# Side-chain swaps in a nanobody against a Myroides Imm33 protein

The target, an Imm33 domain-containing immunity protein from Myroides: MNQNNNNNIPAEKNLVGDIGFCLASGKIMILGEKVDYMYREEPNSDTDSGWRFLSNTEDEEYLDNPENSQIYSVNAVAHNDMAIIPYLKSPVGSELVRVEGTDEFEALD

The starting binder, a nanobody: QLQLVESGGGLVQAGGSMRLSCAASRNIRAYFVGWHRQAPGKQRELVAKIEIRRIEYADSVKGRFTISRDNTKNTVYLQMNSLKVEDTAVYYCAAKPPFGSDYYWGQGTQVTVSS

Predicted structure:
Amino acid sequence: MNQNNNNNIPAEKNLVGDIGFCLASGKIMILGEKVDYMYREEPNSDTDSGWRFLSNTEDEEYLDNPENSQIYSVNAVAHNDMAIIPYLKSPVGSELVRVEGTDEFEALD
Amino acid sequence: QLQLVESGGGLVQAGGSMRLSCAASRNIRAYFVGWHRQAPGKQRELVAKIEIRRIEYADSVKGRFTISRDNTKNTVYLQMNSLKVEDTAVYYCAAKPPFGSDYYWGQGTQVTVSS
Repeated sequence: MNQNNNNNIPAEKNLVGDIGFCLASGKIMILGEKVDYMYREEPNSDTDSGWRFLSNTEDEEYLDNPENSQIYSVNAVAHNDMAIIPYLKSPVGSELVRVEGTDEFEALD
Repeated sequence: QLQLVESGGGLVQAGGSMRLSCAASRNIRAYFVGWHRQAPGKQRELVAKIEIRRIEYADSVKGRFTISRDNTKNTVYLQMNSLKVEDTAVYYCAAKPPFGSDYYWGQGTQVTVSS
């Protein structure tokens, strides 16, 4: 009997290096919507990148449900939407919005 | 630290119009932003709220008030038309980050509607 059939699940390629974890909307990570707004706040722990990701289709009730506001690796979010990758080294306090219809983000500082 | 500063309140005749402004110290595009009001002796009540893509109004102001946002100025507005004496209150701007639990509140601005 073969053990470890789950070991045949391909490992997720590391697209982002060792940047850590983030908060992301379920609209992105469950429903597959693209990141529209990303901002970086002070990390809560040594593993927290400070990044927070939204699709801008959420309402307050949606995000108040903890199932829809979860911790993910930044790498997992990048696999969902590779357009965020060039911006991930932006400093704490950065706020970026996707330019409509593109894979480019613009800073709102 | 988010700071919110309301302005634009004052005295207005019934049937008149007034625009309130809420200037934020940083971009609040994704924040849940709302106007609340409190009349003397009453509980504070929601007037209008911008969620990320949705706008909600209290029934008492629908069709008369319009909330809007200018992201280039970090400012949220409340356009109040067809004002009534019962709209007299202190109006507060409030904002909550999407992944936060706490609202930030402004100091309030008085709106007084005279008959």

Residues are numbered sequentially along each chain, not by an antibody scheme. All structures are computer models, and all binding effects are predicted from them rather than measured.

The site has two kinds of surface. The target's strands offer aromatic and aliphatic side chains, including L23, Y37, Y39 and L54, which meet binder A30 in CDR1, I52 in CDR2, and P98 and F99 in CDR3. Nearby, target D59, E60 and D64 form an acidic patch on a helix and the loop before it, pairing with binder R54, K49 and K96.

Each variant is compared with the baseline, the best design so far.

## N to D at position 27

Introducing this swap leaves predicted affinity about the same. Binder N27 only grazes target E95, and D27 puts a negative charge near that glutamate. Meanwhile, binder R29 gains hydrogen bonds to the backbone of target L108 and D109, which may offset the repulsion. The baseline keeps N27.

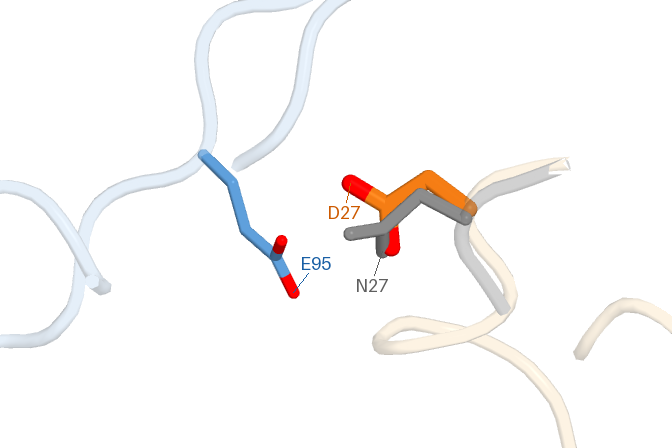
N (gray) to D (orange) at position 27 beside target E95 (blue), with the old binder laid onto the new pose. The close-ups each come from a single predicted structure, whose polar contacts are dashed; some don't hold up in repeat predictions, and the text doesn't count them.

## K to V at position 96

Relative to the baseline, valine makes the predicted interaction weaker. Binder K96 forms salt bridges with target E60 and D64, which a short, uncharged side chain cannot do. The variant has no reliable pose, so blaming those bridges is an inference.

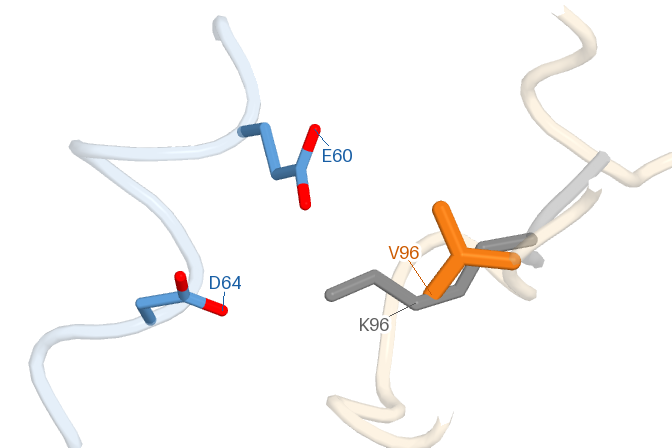
K to V at position 96, with target E60 and D64.

## I to Y at position 52

With tyrosine here, the modelled complex appears less stable than the baseline. Binder I52 rests against target L54 and N56. The ring may be too bulky for that space, although the variant's pose is too uncertain to tell.

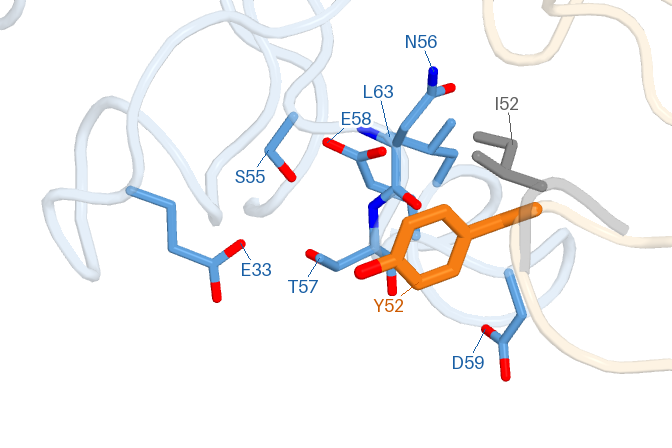
I to Y at position 52, laid onto the earlier pose, near target residues including N56, E58 and D59.

## A to P at position 30

Introducing proline raises predicted affinity. Binder A30 touches target Y37, whereas P30 reaches both Y37 and Y39. Proline's ring sits well against aromatic faces and may also stiffen CDR1. This variant becomes the baseline.

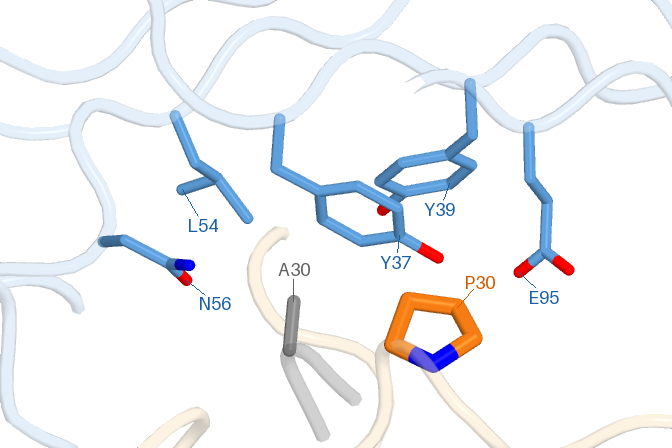
A to P at position 30, with target Y37, Y39, L54, N56 and E95.

## E to Y at position 51

This swap makes the predicted interaction neither stronger nor weaker. Binder E51 lies near the like charges of target D59 and E60, while Y51 leans on target E58. Removing an apparent repulsion brings no clear gain, and the contacts do not explain why. E51 stays.

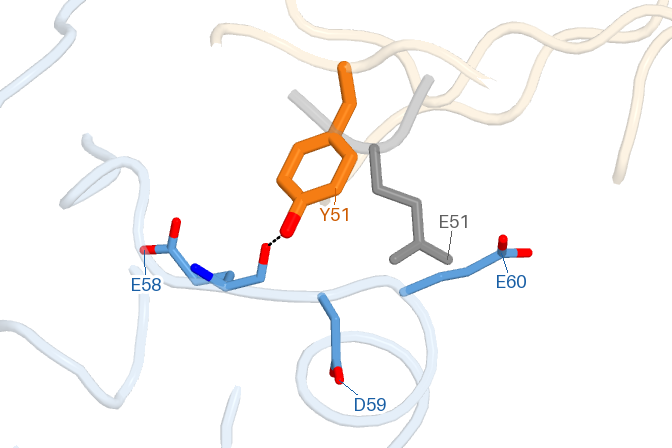
E to Y at position 51, with target E58, D59 and E60.

## F to M at position 99

Carrying methionine, the modelled complex appears about as stable as the baseline. Binder F99 nestles among target L23, A24, S25, R52, L54 and S69. M99 instead meets target Y39, L54 and L63 in a shifted pose.

Binder R26 replaces R29 as the salt-bridge partner of target E95, binder R26 and N27 reach target L108, and binder P30 leaves target Y39. The tie may reflect compensation across the interface. F99 is retained.

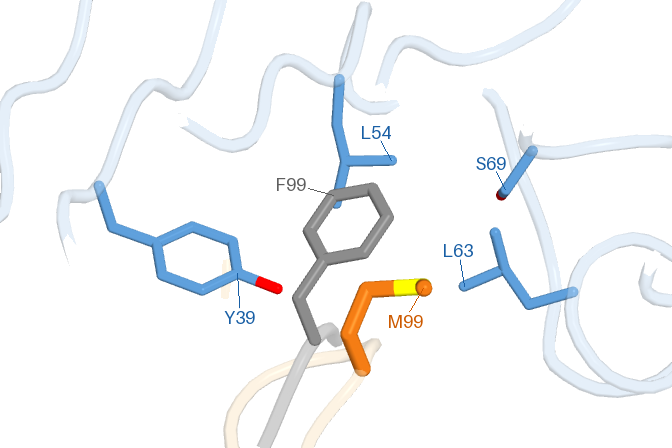
F to M at position 99, with target Y39, L54, L63 and S69 and the old binder laid onto the new pose.

## R to E at position 29

Introducing glutamate sharply lowers predicted affinity. In the baseline, binder R29 lies against target L108 and forms a salt bridge with target E95. E29 finds no lasting partner, plausibly because E95 repels it. The pose shifts, and even the bridge from binder K49 to target E60 is lost.

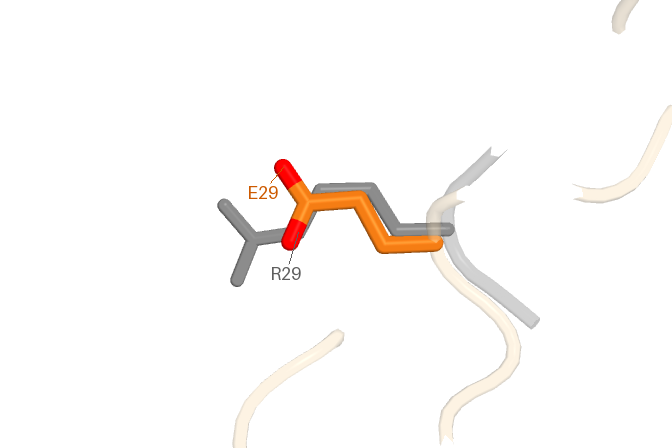
R to E at position 29, with the old binder laid onto the new pose and no target residue near enough to draw.

## F to I at position 99

Relative to the baseline, isoleucine makes the predicted interaction much weaker. Binder I99 retains target L54 and S69 but loses L23, A24, S25 and R52, and CDR2 sheds contacts too. Hydrophobicity alone seems insufficient: a short, branched side chain lacks the ring's reach.

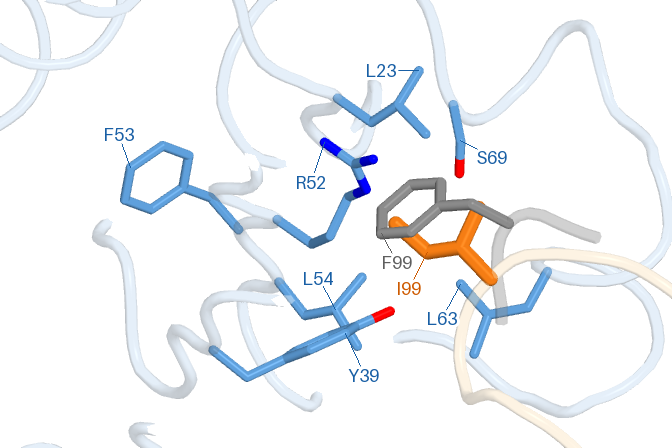
F to I at position 99, among target residues including L23, R52, L54 and S69.

## F to E at position 32

With this swap, the modelled complex appears far less stable. Binder F32 covers target D59, E60 and L63. Glutamate would remove that aromatic surface and bring negative charge to the acidic patch. This is a likely cause, but no dependable pose shows the new contacts.

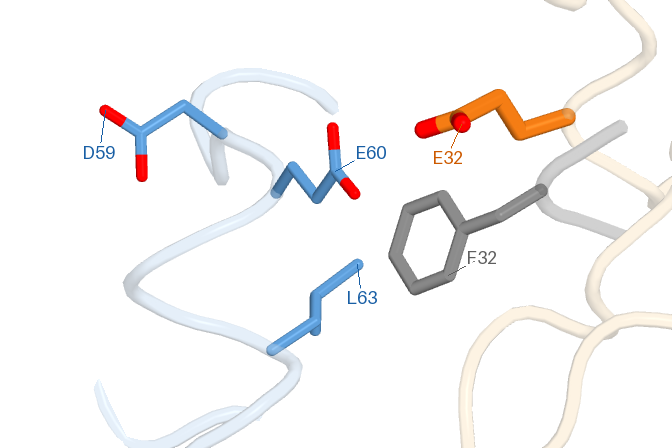
F to E at position 32, with target D59, E60 and L63.

## K to V at position 96, alongside P30

Introducing valine into the P30 baseline lowers predicted affinity. Binder V96 merely brushes target E60, and the lysine's bridges to E60 and D64 are gone. Binder R29 also loses target E95, and binder P98 loses target Y39. A new contact between binder F99 and target F53 apparently cannot compensate.

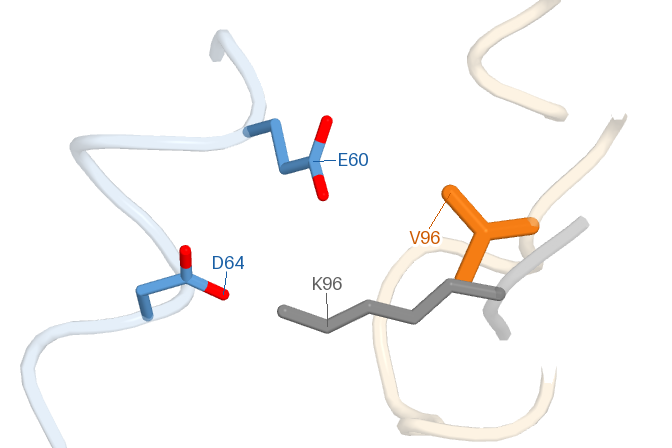
K to V at position 96, with target E60 and D64.

## P to G at position 98

Compared with the baseline, glycine makes the predicted interaction weaker. Binder P98 sits against target Y39 and L54, while G98 only skims target L63. Glycine gives up nonpolar surface and probably loosens CDR3 just before F99.

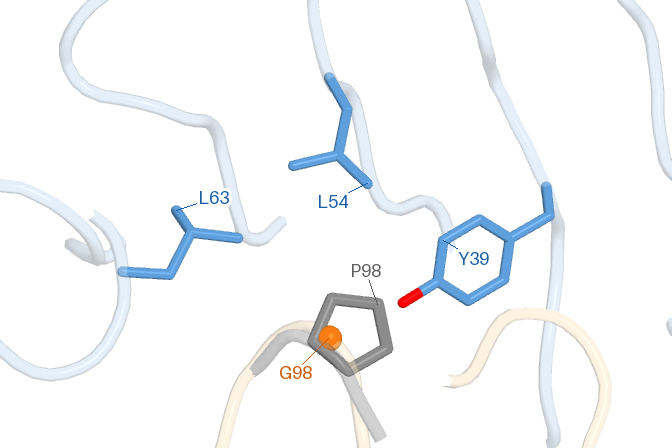
P to G at position 98, with target Y39, L54 and L63.

## I to V at position 28

Carrying valine, the modelled complex appears more stable than the baseline. Neither side chain makes sustained contact with the target from this CDR1 position, and the changes show up in CDR2. Binder R53 gains contact with target D36 and a hydrogen bond to the backbone of target R98, while binder R54 bonds to the backbone of target N56. Binder E51 is no longer close to target E60, and binder I52 leaves target L54.

The effect is probably indirect, with the smaller side chain letting the loops settle differently. The baseline now carries V28 and P30.

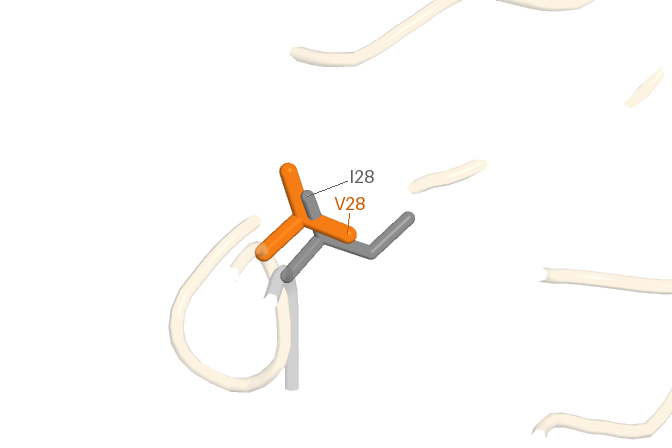
I to V at position 28, with no target residue near enough to draw.

## P to D at position 30

Introducing aspartate greatly lowers predicted affinity. Of the proline's partners, binder D30 keeps target Y39 but loses Y37, and it lies near the like charge of target E41. Poorer packing and repulsion probably both contribute.

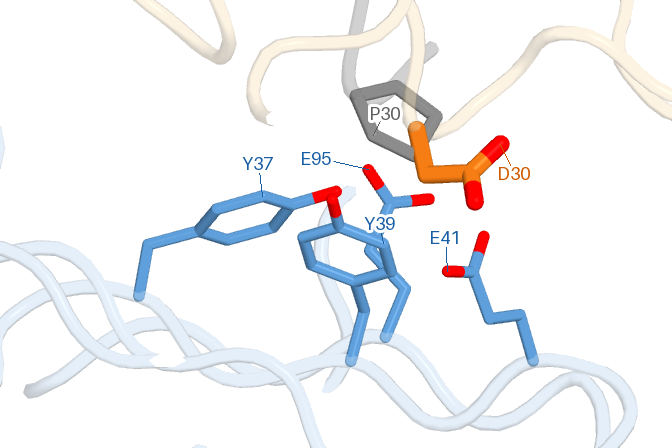
P to D at position 30, with target Y37, Y39, E41 and E95.

## I to L at position 52

Relative to the baseline, leucine leaves the predicted interaction about as strong. Binder I52 now touches target Y37 and L108, and L52 keeps Y37 while trading L108 for N56. The position seems to accept either aliphatic shape. I52 stays.

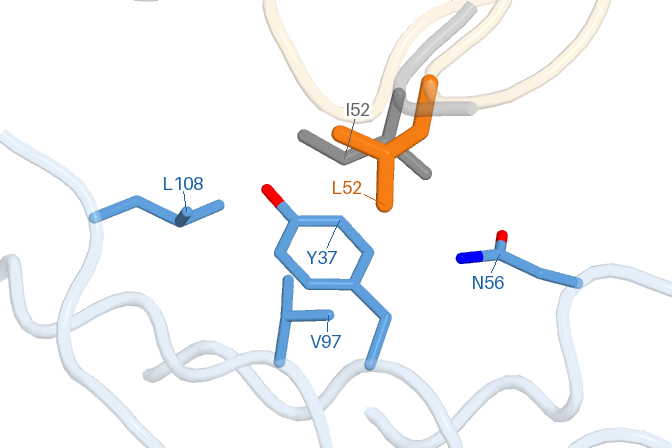
I to L at position 52, with target Y37, N56, V97 and L108.

## I to N at position 52

With asparagine here, the modelled complex appears much less stable. Binder N52 leaves target Y37 and L108 for target N56 and a hydrogen bond to the E58 backbone. Binder R53 and R54 lose the contacts that came with V28, and binder E51 approaches the like charge of target D59. The new polar bond seems a poor exchange for aliphatic packing.

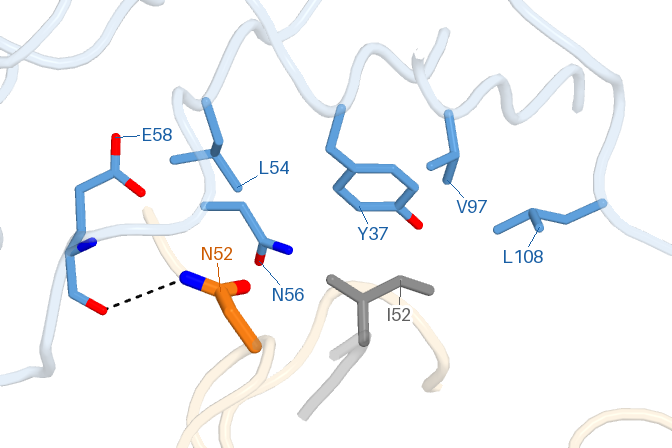
I to N at position 52, among target residues including Y37, N56, E58 and L108.

## F to I at position 99, alongside V28 and P30

Introducing isoleucine into this baseline lowers predicted affinity by a wide margin. Binder I99 reaches target L23, L54 and S69 but misses A24, S25 and R52. Binder CDR1 also loses contacts with target E95, Y37 and E60. A large loss on both baselines suggests that the side chain itself fits poorly.

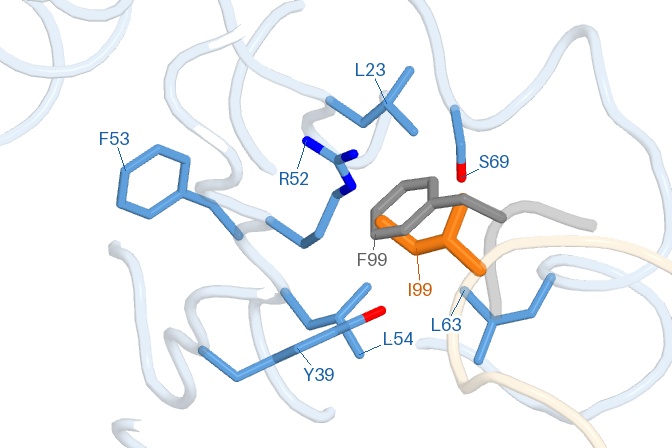
F to I at position 99, among target residues including L23, R52, L54 and S69.

## F to Y at position 99

Relative to the baseline, tyrosine makes the predicted interaction weaker. Binder Y99 keeps all the phenylalanine's partners and adds hydrogen bonds to the backbone of target S25 and F53, so the contacts do not explain the loss. Burying the hydroxyl may cost more than those bonds return.

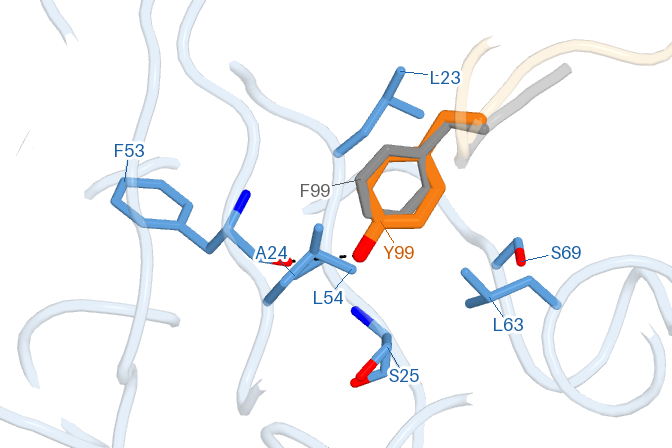
F to Y at position 99, among target residues including L23, S25, F53 and L54.

## The final design

The best design carries I to V at position 28 and A to P at position 30: QLQLVESGGGLVQAGGSMRLSCAASRNVRPYFVGWHRQAPGKQRELVAKIEIRRIEYADSVKGRFTISRDNTKNTVYLQMNSLKVEDTAVYYCAAKPPFGSDYYWGQGTQVTVSS

It is predicted to bind far better than the starting nanobody, with moderate confidence in the modelled interface.

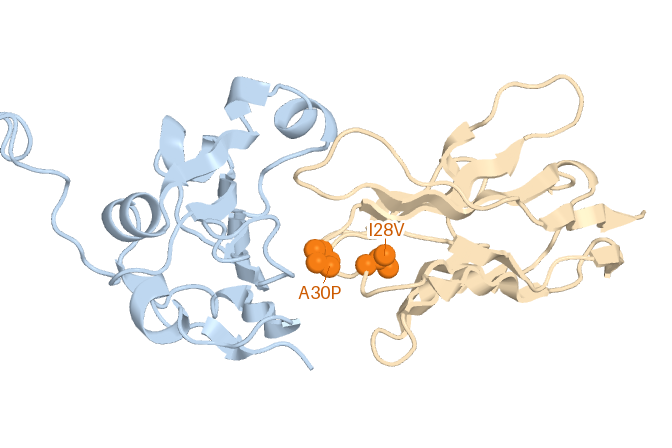
The final complex, with the target pale blue, the binder pale orange, and binder V28 and P30 as orange spheres.

## What this target wants from a binder

Against the target's strands, the predictions favor well-fitted nonpolar side chains. Binder position 99 suits phenylalanine, with methionine tolerated in a shifted pose. Prolines at binder positions 30 and 98 cover target Y37, Y39 and L54, and binder position 52 takes isoleucine or leucine. Valine at binder position 28 appears to help indirectly.

Around the acidic residues, the predictions favor positive partners: binder R29 for target E95, and binder K96 for target D64. Binder F32 supplies an aromatic face for target E60 and L63. Binder K49, R53, R54 and Y103 add polar contacts, although no swap tests them.

The predictions disfavor acidic side chains at binder positions 29, 30 and 32, tyrosine or asparagine at 52, valine at 96, glycine at 98, and isoleucine or tyrosine at 99. At positions 52 and 99, they prefer a nonpolar fit to extra hydrogen bonds.